# A minibinder against a Flavobacterium S9 peptidase domain

The starting design was a 73-residue minibinder that set a helix and a strand against its target, a Flavobacterium protein containing a peptidase S9 prolyl oligopeptidase catalytic domain. All structures and binding changes here were computed, not measured.

Target sequence: MASPKNFRTVLNKYLIYSDGLIGHSFGGYETAFIITQTPIFSAAVASGAITDLNSMYHSVSLQLGKPEMWRFQGEQWTMNKPPYEAAEKYNANSPIMHIANITTPVLLWTGKDDKMVDTHQSMEYYLALRRLGKKSIMLFYPEEGHTLVKPANQNDVTQKMLQWFDYFLKEDRSEKWIIDGTK

Starting binder: MERLKELITRLFKAFGFDITFEEKESFFSSSFNREMKRFKVRIYEDGEEVGEATADISEDGMAVAFNLNRYER

On the binder's helix 1, L7, L11, F12 and F15 covered a largely hydrophobic surface that included target L11, I16, I34, I40 and F41, while binder R3 formed a salt bridge with target D19. Binder strand 4 made backbone hydrogen bonds to target Y14, I16 and S18. Binder F17, I43, V50, L68 and Y71 gathered around target F7.

Each variant was made from, and compared with, the best design so far, called the reference. Mutations always refer to the binder.

## Contacts around target F7 and I40

R10Y with L68E was predicted to bind worse than the starting design. Binder R10, on helix 1, had rested against target I40, and the loop residue L68 against target F7, R8 and N12. The variant could not be placed reliably. A carboxylate may be costly beside the ring of target F7, but the tyrosine could also have been responsible.

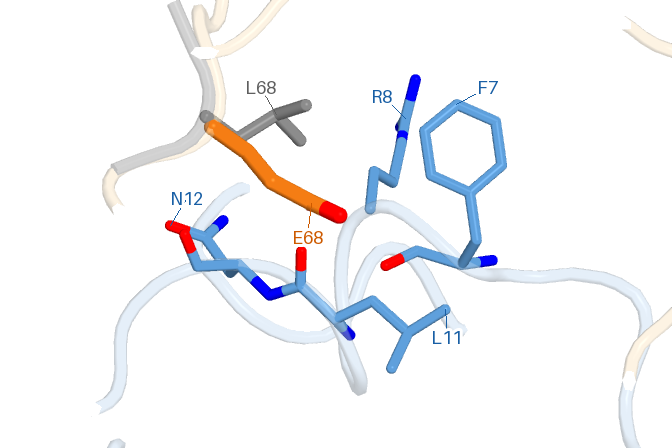
L68E laid onto the earlier pose near target F7, R8, L11 and N12, with the old side chain gray, the new one orange and target residues blue. Throughout, dashed lines are the polar contacts of just the one model drawn; some don't hold up in repeat predictions, and the text doesn't count them.

Combining I43L and Y71V also gave worse predicted binding. Binder I43 in strand 2 and Y71 in a loop had both touched target F7, with the tyrosine reaching target R8 as well. No dependable complex emerged, so it is only an inference that reshaping one side chain and shortening the other loosened this cluster.

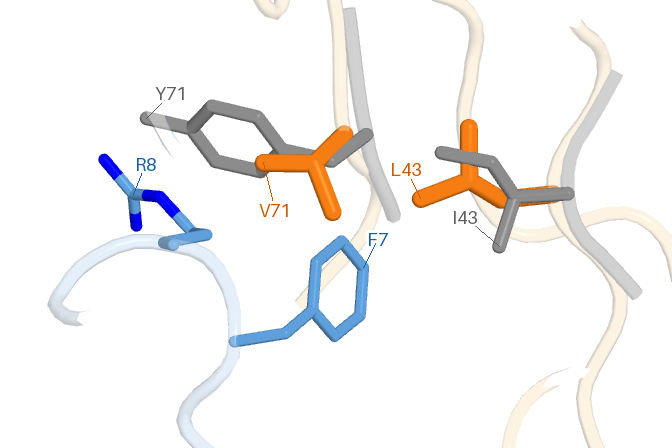
Y71V and I43L beside target F7 and R8.

The variant carrying L7Y and L11I was predicted to bind worse. On helix 1, binder L7 had lain against target I16, I40 and F41, and binder L11 against target L11, Y14, I34, I40 and F41. The new arrangement was uncertain. A bulky ring or a β-branched side chain might fit this surface less well than leucine.

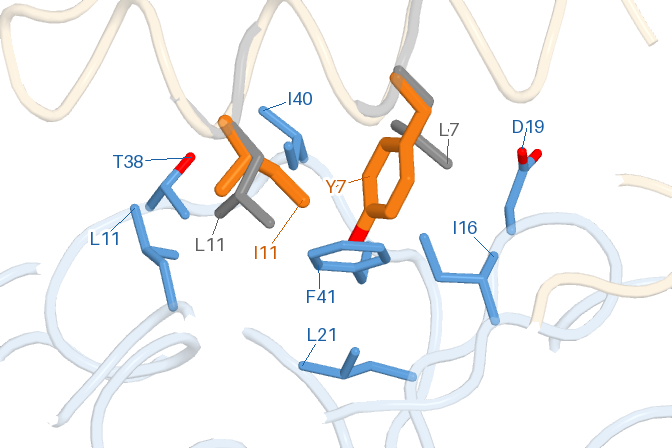
L11I and L7Y laid onto the earlier pose, with target residues including L11, I16, D19, I40 and F41.

R10K alone was predicted to bind better and became the reference. Arginine at this helix 1 position had packed against target I40, whereas lysine only grazed it. The positive charge was preserved, and the lighter contact does not explain the gain.

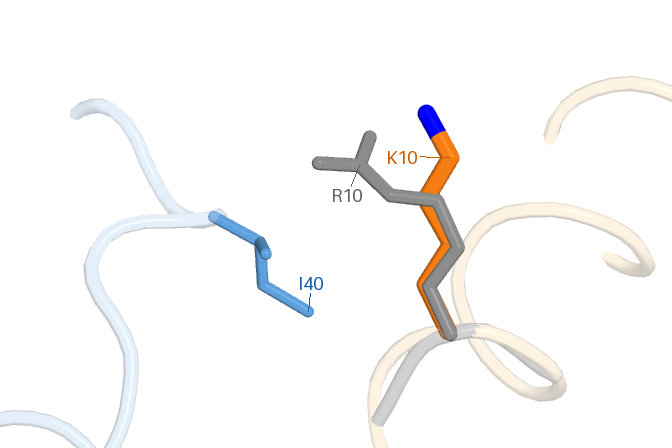
R10K next to target I40.

## The strand pairing and the neighboring helix

With F12V and V64I together, predicted binding was far worse. Binder F12 on helix 1 had covered target L11, while V64 in strand 4 had met target I16 through both its side chain and a backbone hydrogen bond. The variant had no trustworthy pose. Lost aromatic surface and crowding at the strand were both plausible causes.

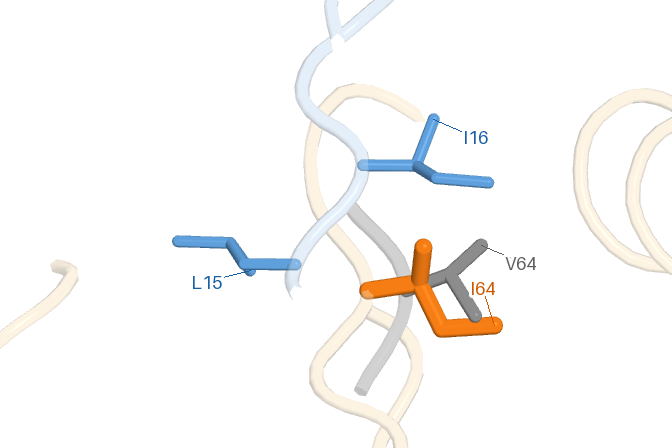
V64I with target L15 and I16.

The single mutation F66I was predicted to bind far worse. This strand 4 phenylalanine had packed against target N12 and Y14 and paired with the backbone of Y14. Isoleucine is hydrophobic and suits strands, yet the binder's placement became unclear, suggesting that those properties could not replace the ring's shape and reach.

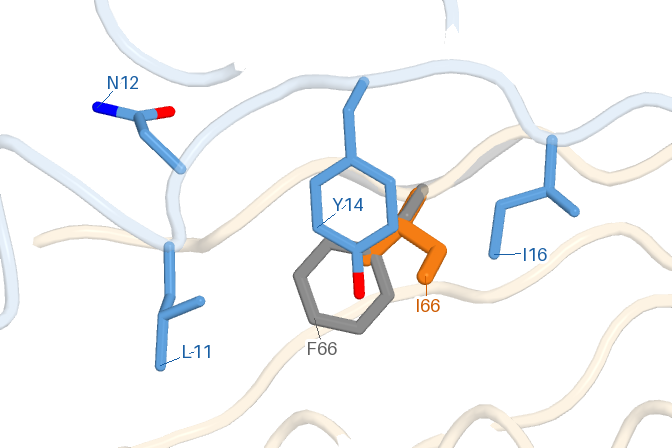
F66I laid onto the earlier pose beside target L11, N12, Y14 and I16.

V64A gave better predicted binding and was carried forward with R10K. Alanine kept the strand's backbone hydrogen bond to target I16 but gave up the side-chain contact. Binder I8 now packed against I16, and binder Y71 gained a hydrogen bond to target R8. The smaller residue may have made room for helix 1 to settle against the target strand.

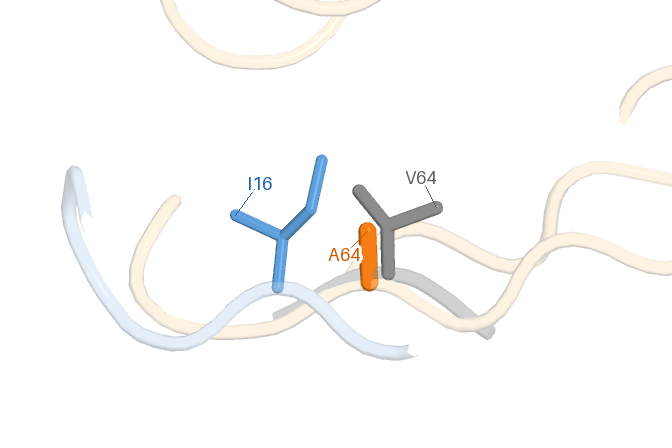
V64A beside target I16.

Pairing I8W with A65G produced a variant predicted to bind far worse. Binder I8 had supplied the new helix contact with target I16, while A65 in strand 4 had only brushed target Y14 and L15. No reliable structure was obtained. Tryptophan may have overfilled the space, or glycine may have made the strand too flexible.

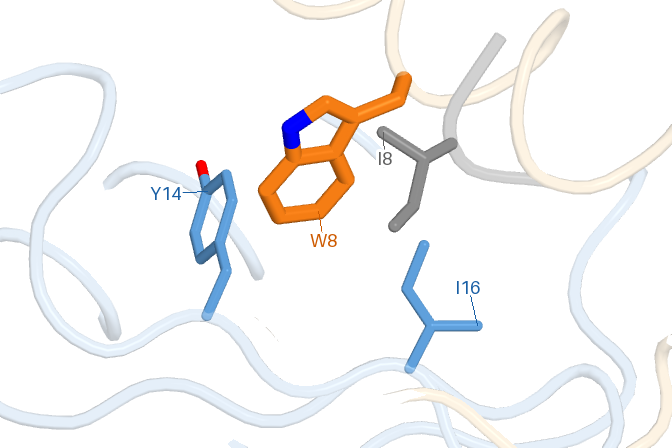
I8W near target Y14 and I16.

## The helix face and target D19

L11I with F15Y was predicted to bind far worse. Binder L11 had contacted target L11, Y14, I34 and F41, and binder F15, a helical turn away, had contacted target V10, L11, F33, I34 and Q37. The variant's contacts could not be established. Burying a tyrosine hydroxyl there could be costly, although L11I had also appeared in an earlier unfavorable pair and neither mutation was tested alone.

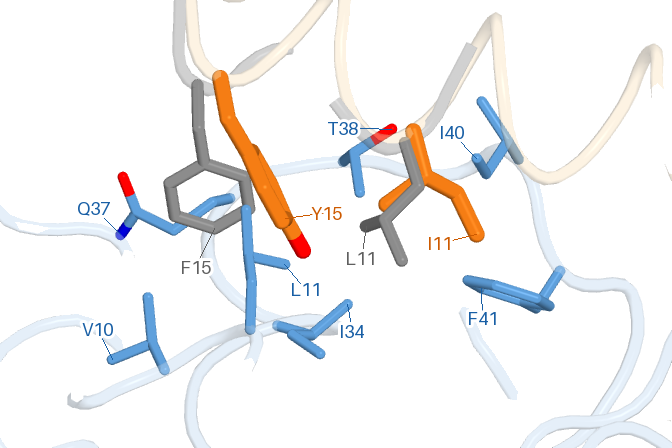
F15Y and L11I laid onto the earlier pose, with target residues including V10, L11, I34, Q37 and F41.

On its own, R3V made predicted binding far worse. It removed the arginine near the start of helix 1 that had formed a salt bridge with target D19, and the binding mode became uncertain. The charge pair probably helped to anchor the helix, though valine's low helix propensity may have contributed.

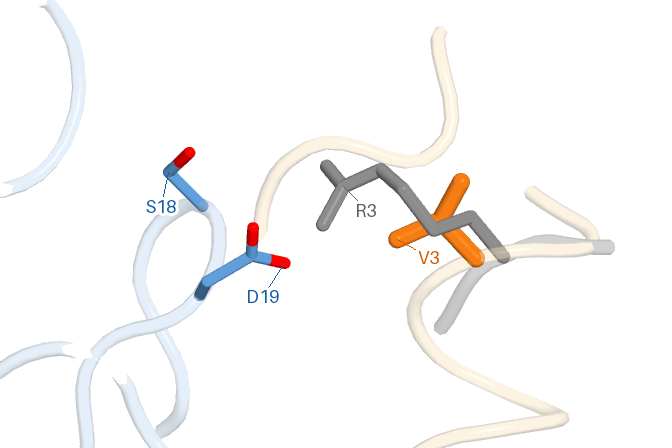
R3V laid onto the earlier pose near target S18 and D19.

For L7M with A64G, the prediction was again far worse binding. Binder L7 had packed against target I16, I40 and F41, and binder A64 had paired with the backbone of target I16. No convincing pose was found. Methionine adds side-chain freedom and glycine adds backbone freedom, so either might have raised the cost of ordering the interface.

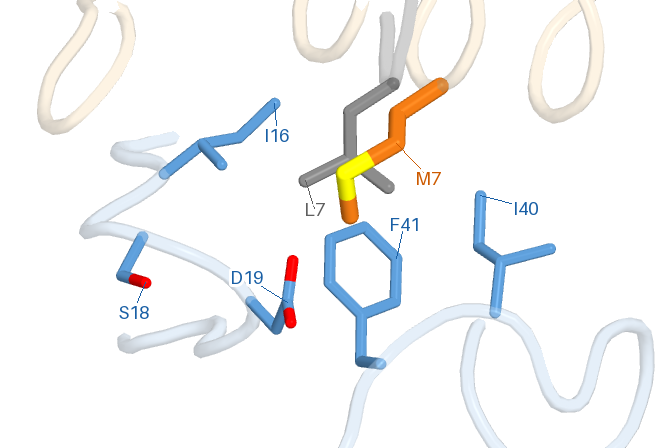
L7M among target I16, S18, D19, I40 and F41.

## The target strand and its flanking loops

F66E was predicted to bind worse. Glutamate lay against target K13, giving up the phenylalanine's packing and backbone hydrogen bond with target Y14. Backbone bonds from binder M62 to target S18 and from binder A64 to target I16 also disappeared, as did binder L7's contact with I16. In exchange, binder G61 paired with target S18, and binder F32 and M62 reached target L15. Strand 4 appeared to have slid, without recovering enough to offset the losses.

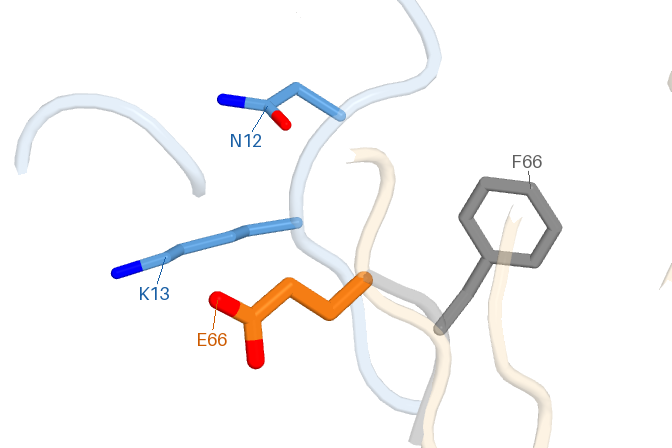
F66E near target N12 and K13, with the old binder laid onto the new pose.

Tested alone, L7Y was predicted to bind far worse. Tyrosine kept the leucine's contacts with target I40 and F41 but left target I16, instead packing against and hydrogen bonding to target D19. Along the helix, binder I8 lost target I16, binder L11 lost target F41, and binder A14 lost target T38. The larger ring probably displaced the helix, costing more than the new hydrogen bond supplied.

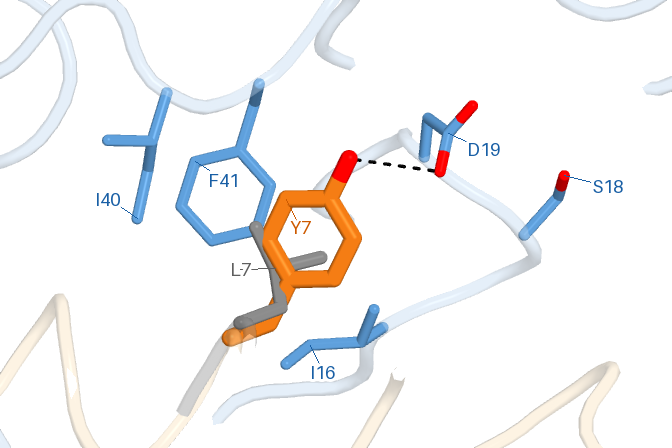
L7Y with target I16, S18, D19, I40 and F41.

F66Y and L68T together were predicted to bind better, and both joined the reference. Unlike the phenylalanine, Y66 made no contact with target Y14 and only skimmed target N12 and K13. In the loop, L68 had packed against target F7, R8 and N12 and paired with the backbone of N12. T68 packed against target F7, L11 and N12, hydrogen bonded to the backbones of the latter two, and also bonded to N12 through its own backbone.

Elsewhere, binder G61 paired with target S18, binder F32 met target L15, and binder L7 exchanged target I16, I40 and F41 for D19. The strand's rearrangement resembled that seen with F66E. The threonine hydroxyl may have made it worthwhile by securing the target loop, but no variant separated the two mutations.

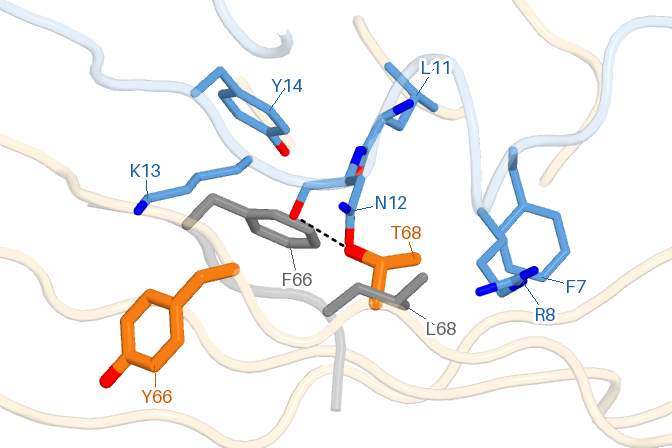
L68T and F66Y beside target F7, R8, L11, N12, K13 and Y14.

## Helix 1 between target F7 and S18

The combination of L7N and F17Q was predicted to bind far worse. Binder L7 had rested on target D19, and F17, in the loop after helix 1, on target F7. With both made polar, the complex could not be modelled with confidence. Asparagine may have weakened the helix, or glutamine may have covered target F7 poorly.

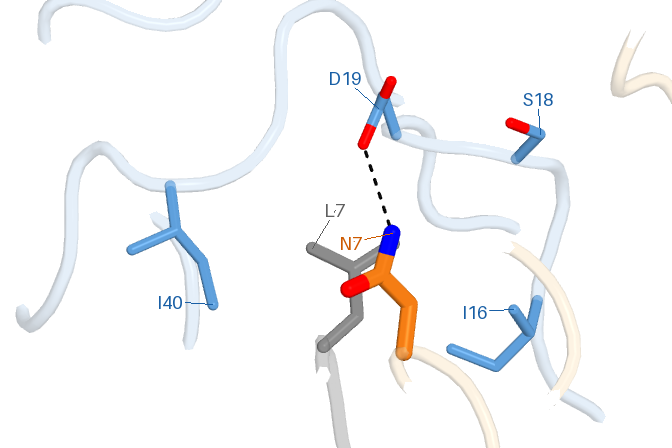
L7N near target I16, S18, D19 and I40.

F12W left predicted binding about the same, and the reference was retained. Phenylalanine at this helix position had touched target L11. Tryptophan kept that contact, reached target F7 and hydrogen bonded to target Y14. The contacts do not explain why these additions brought no clear benefit.

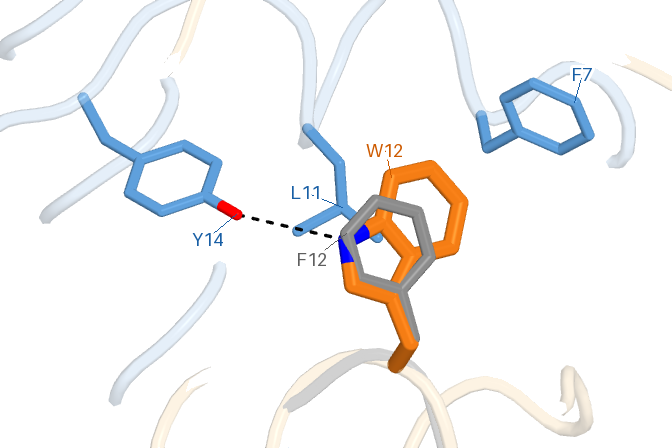
F12W with target F7, L11 and Y14.

At the same position, F12P gave far worse predicted binding. It removed the ring that had covered target L11 and left the binder's position in doubt. Proline lacks the backbone NH used in helical hydrogen bonding, so distortion of helix 1 was a likely cause.

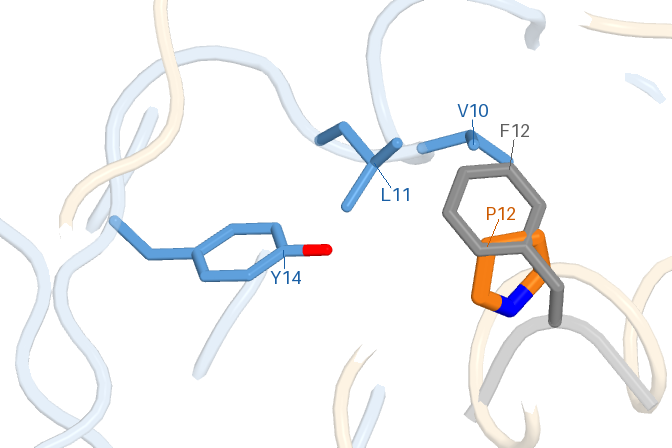
F12P near target V10, L11 and Y14.

L4Q combined with F12W was predicted to bind better, and both mutations were kept. Near the start of helix 1, L4 had made only glancing contact with target I16 and S18, whereas Q4 hydrogen bonded to the backbone of S18. Binder W12 again added target F7 and Y14 to its contact with target L11, and binder L7 regained target I16. Because F12W alone had been neutral, the gain pointed to L4Q, whose amide plausibly suited this polar edge. Whether it also needed the tryptophan was not tested.

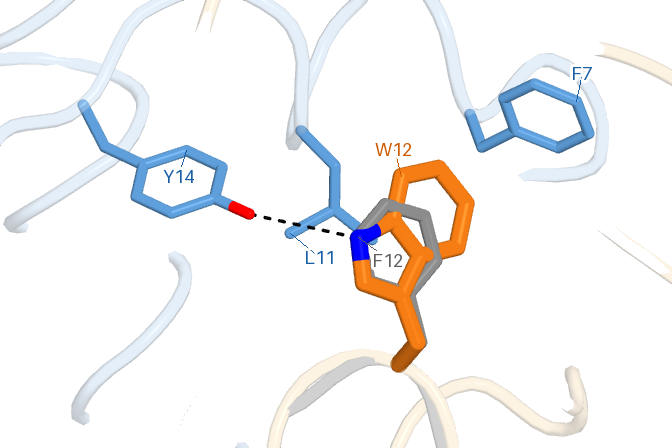
F12W beside target F7, L11 and Y14.

## The interface as a whole

The best design carried L4Q, R10K, F12W, V64A, F66Y and L68T. It was predicted to bind far better than the start, and its interface was modelled with confidence.

Final binder: MERQKELITKLWKAFGFDITFEEKESFFSSSFNREMKRFKVRIYEDGEEVGEATADISEDGMAAAYNTNRYER

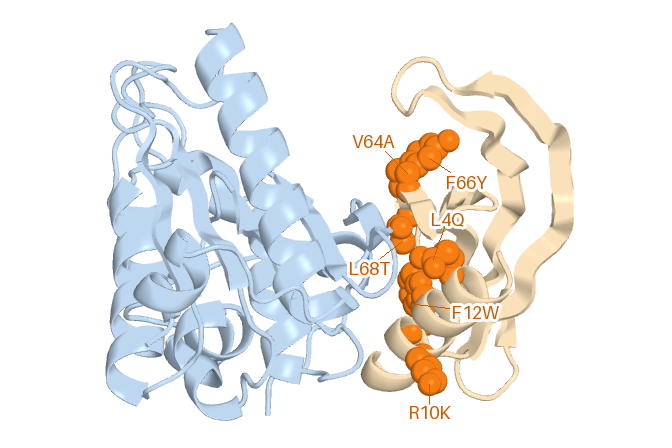
The whole final complex, with the target pale blue, the binder pale orange and side chains that differ from the start shown as orange spheres.

The predictions favored a hydrophobic helix face with polar anchors at one end. Binder L7 and I8 covered target I16, while binder L11 and F15 occupied the patch around target L11 and I34. Binder position 12 accepted phenylalanine or tryptophan. At the polar end, binder R3 offered a positive charge to target D19, and Q4 offered an amide to the backbone of target S18. Lysine was preferred to arginine at binder position 10.

Along strand 4, the predictions favored backbone pairing, with alanine at position 64 and an aromatic residue at 66. In the final complex, binder G61, A63 and A65 paired with target S18, I16 and Y14, a shift of one residue from the start. Beyond the strand, binder T68 provided a small hydrogen-bonding side chain and joined binder W12, F17, I43, V50 and R70 around target F7.

The predictions argued against valine at binder position 3, tyrosine at 7, proline at 12, and isoleucine or glutamate at 66. Less firmly, because the mutations came in pairs, they also disfavored new glycines in strand 4, tryptophan at binder position 8, changes to binder L11 and F15, and removal of the aromatic side chains around target F7.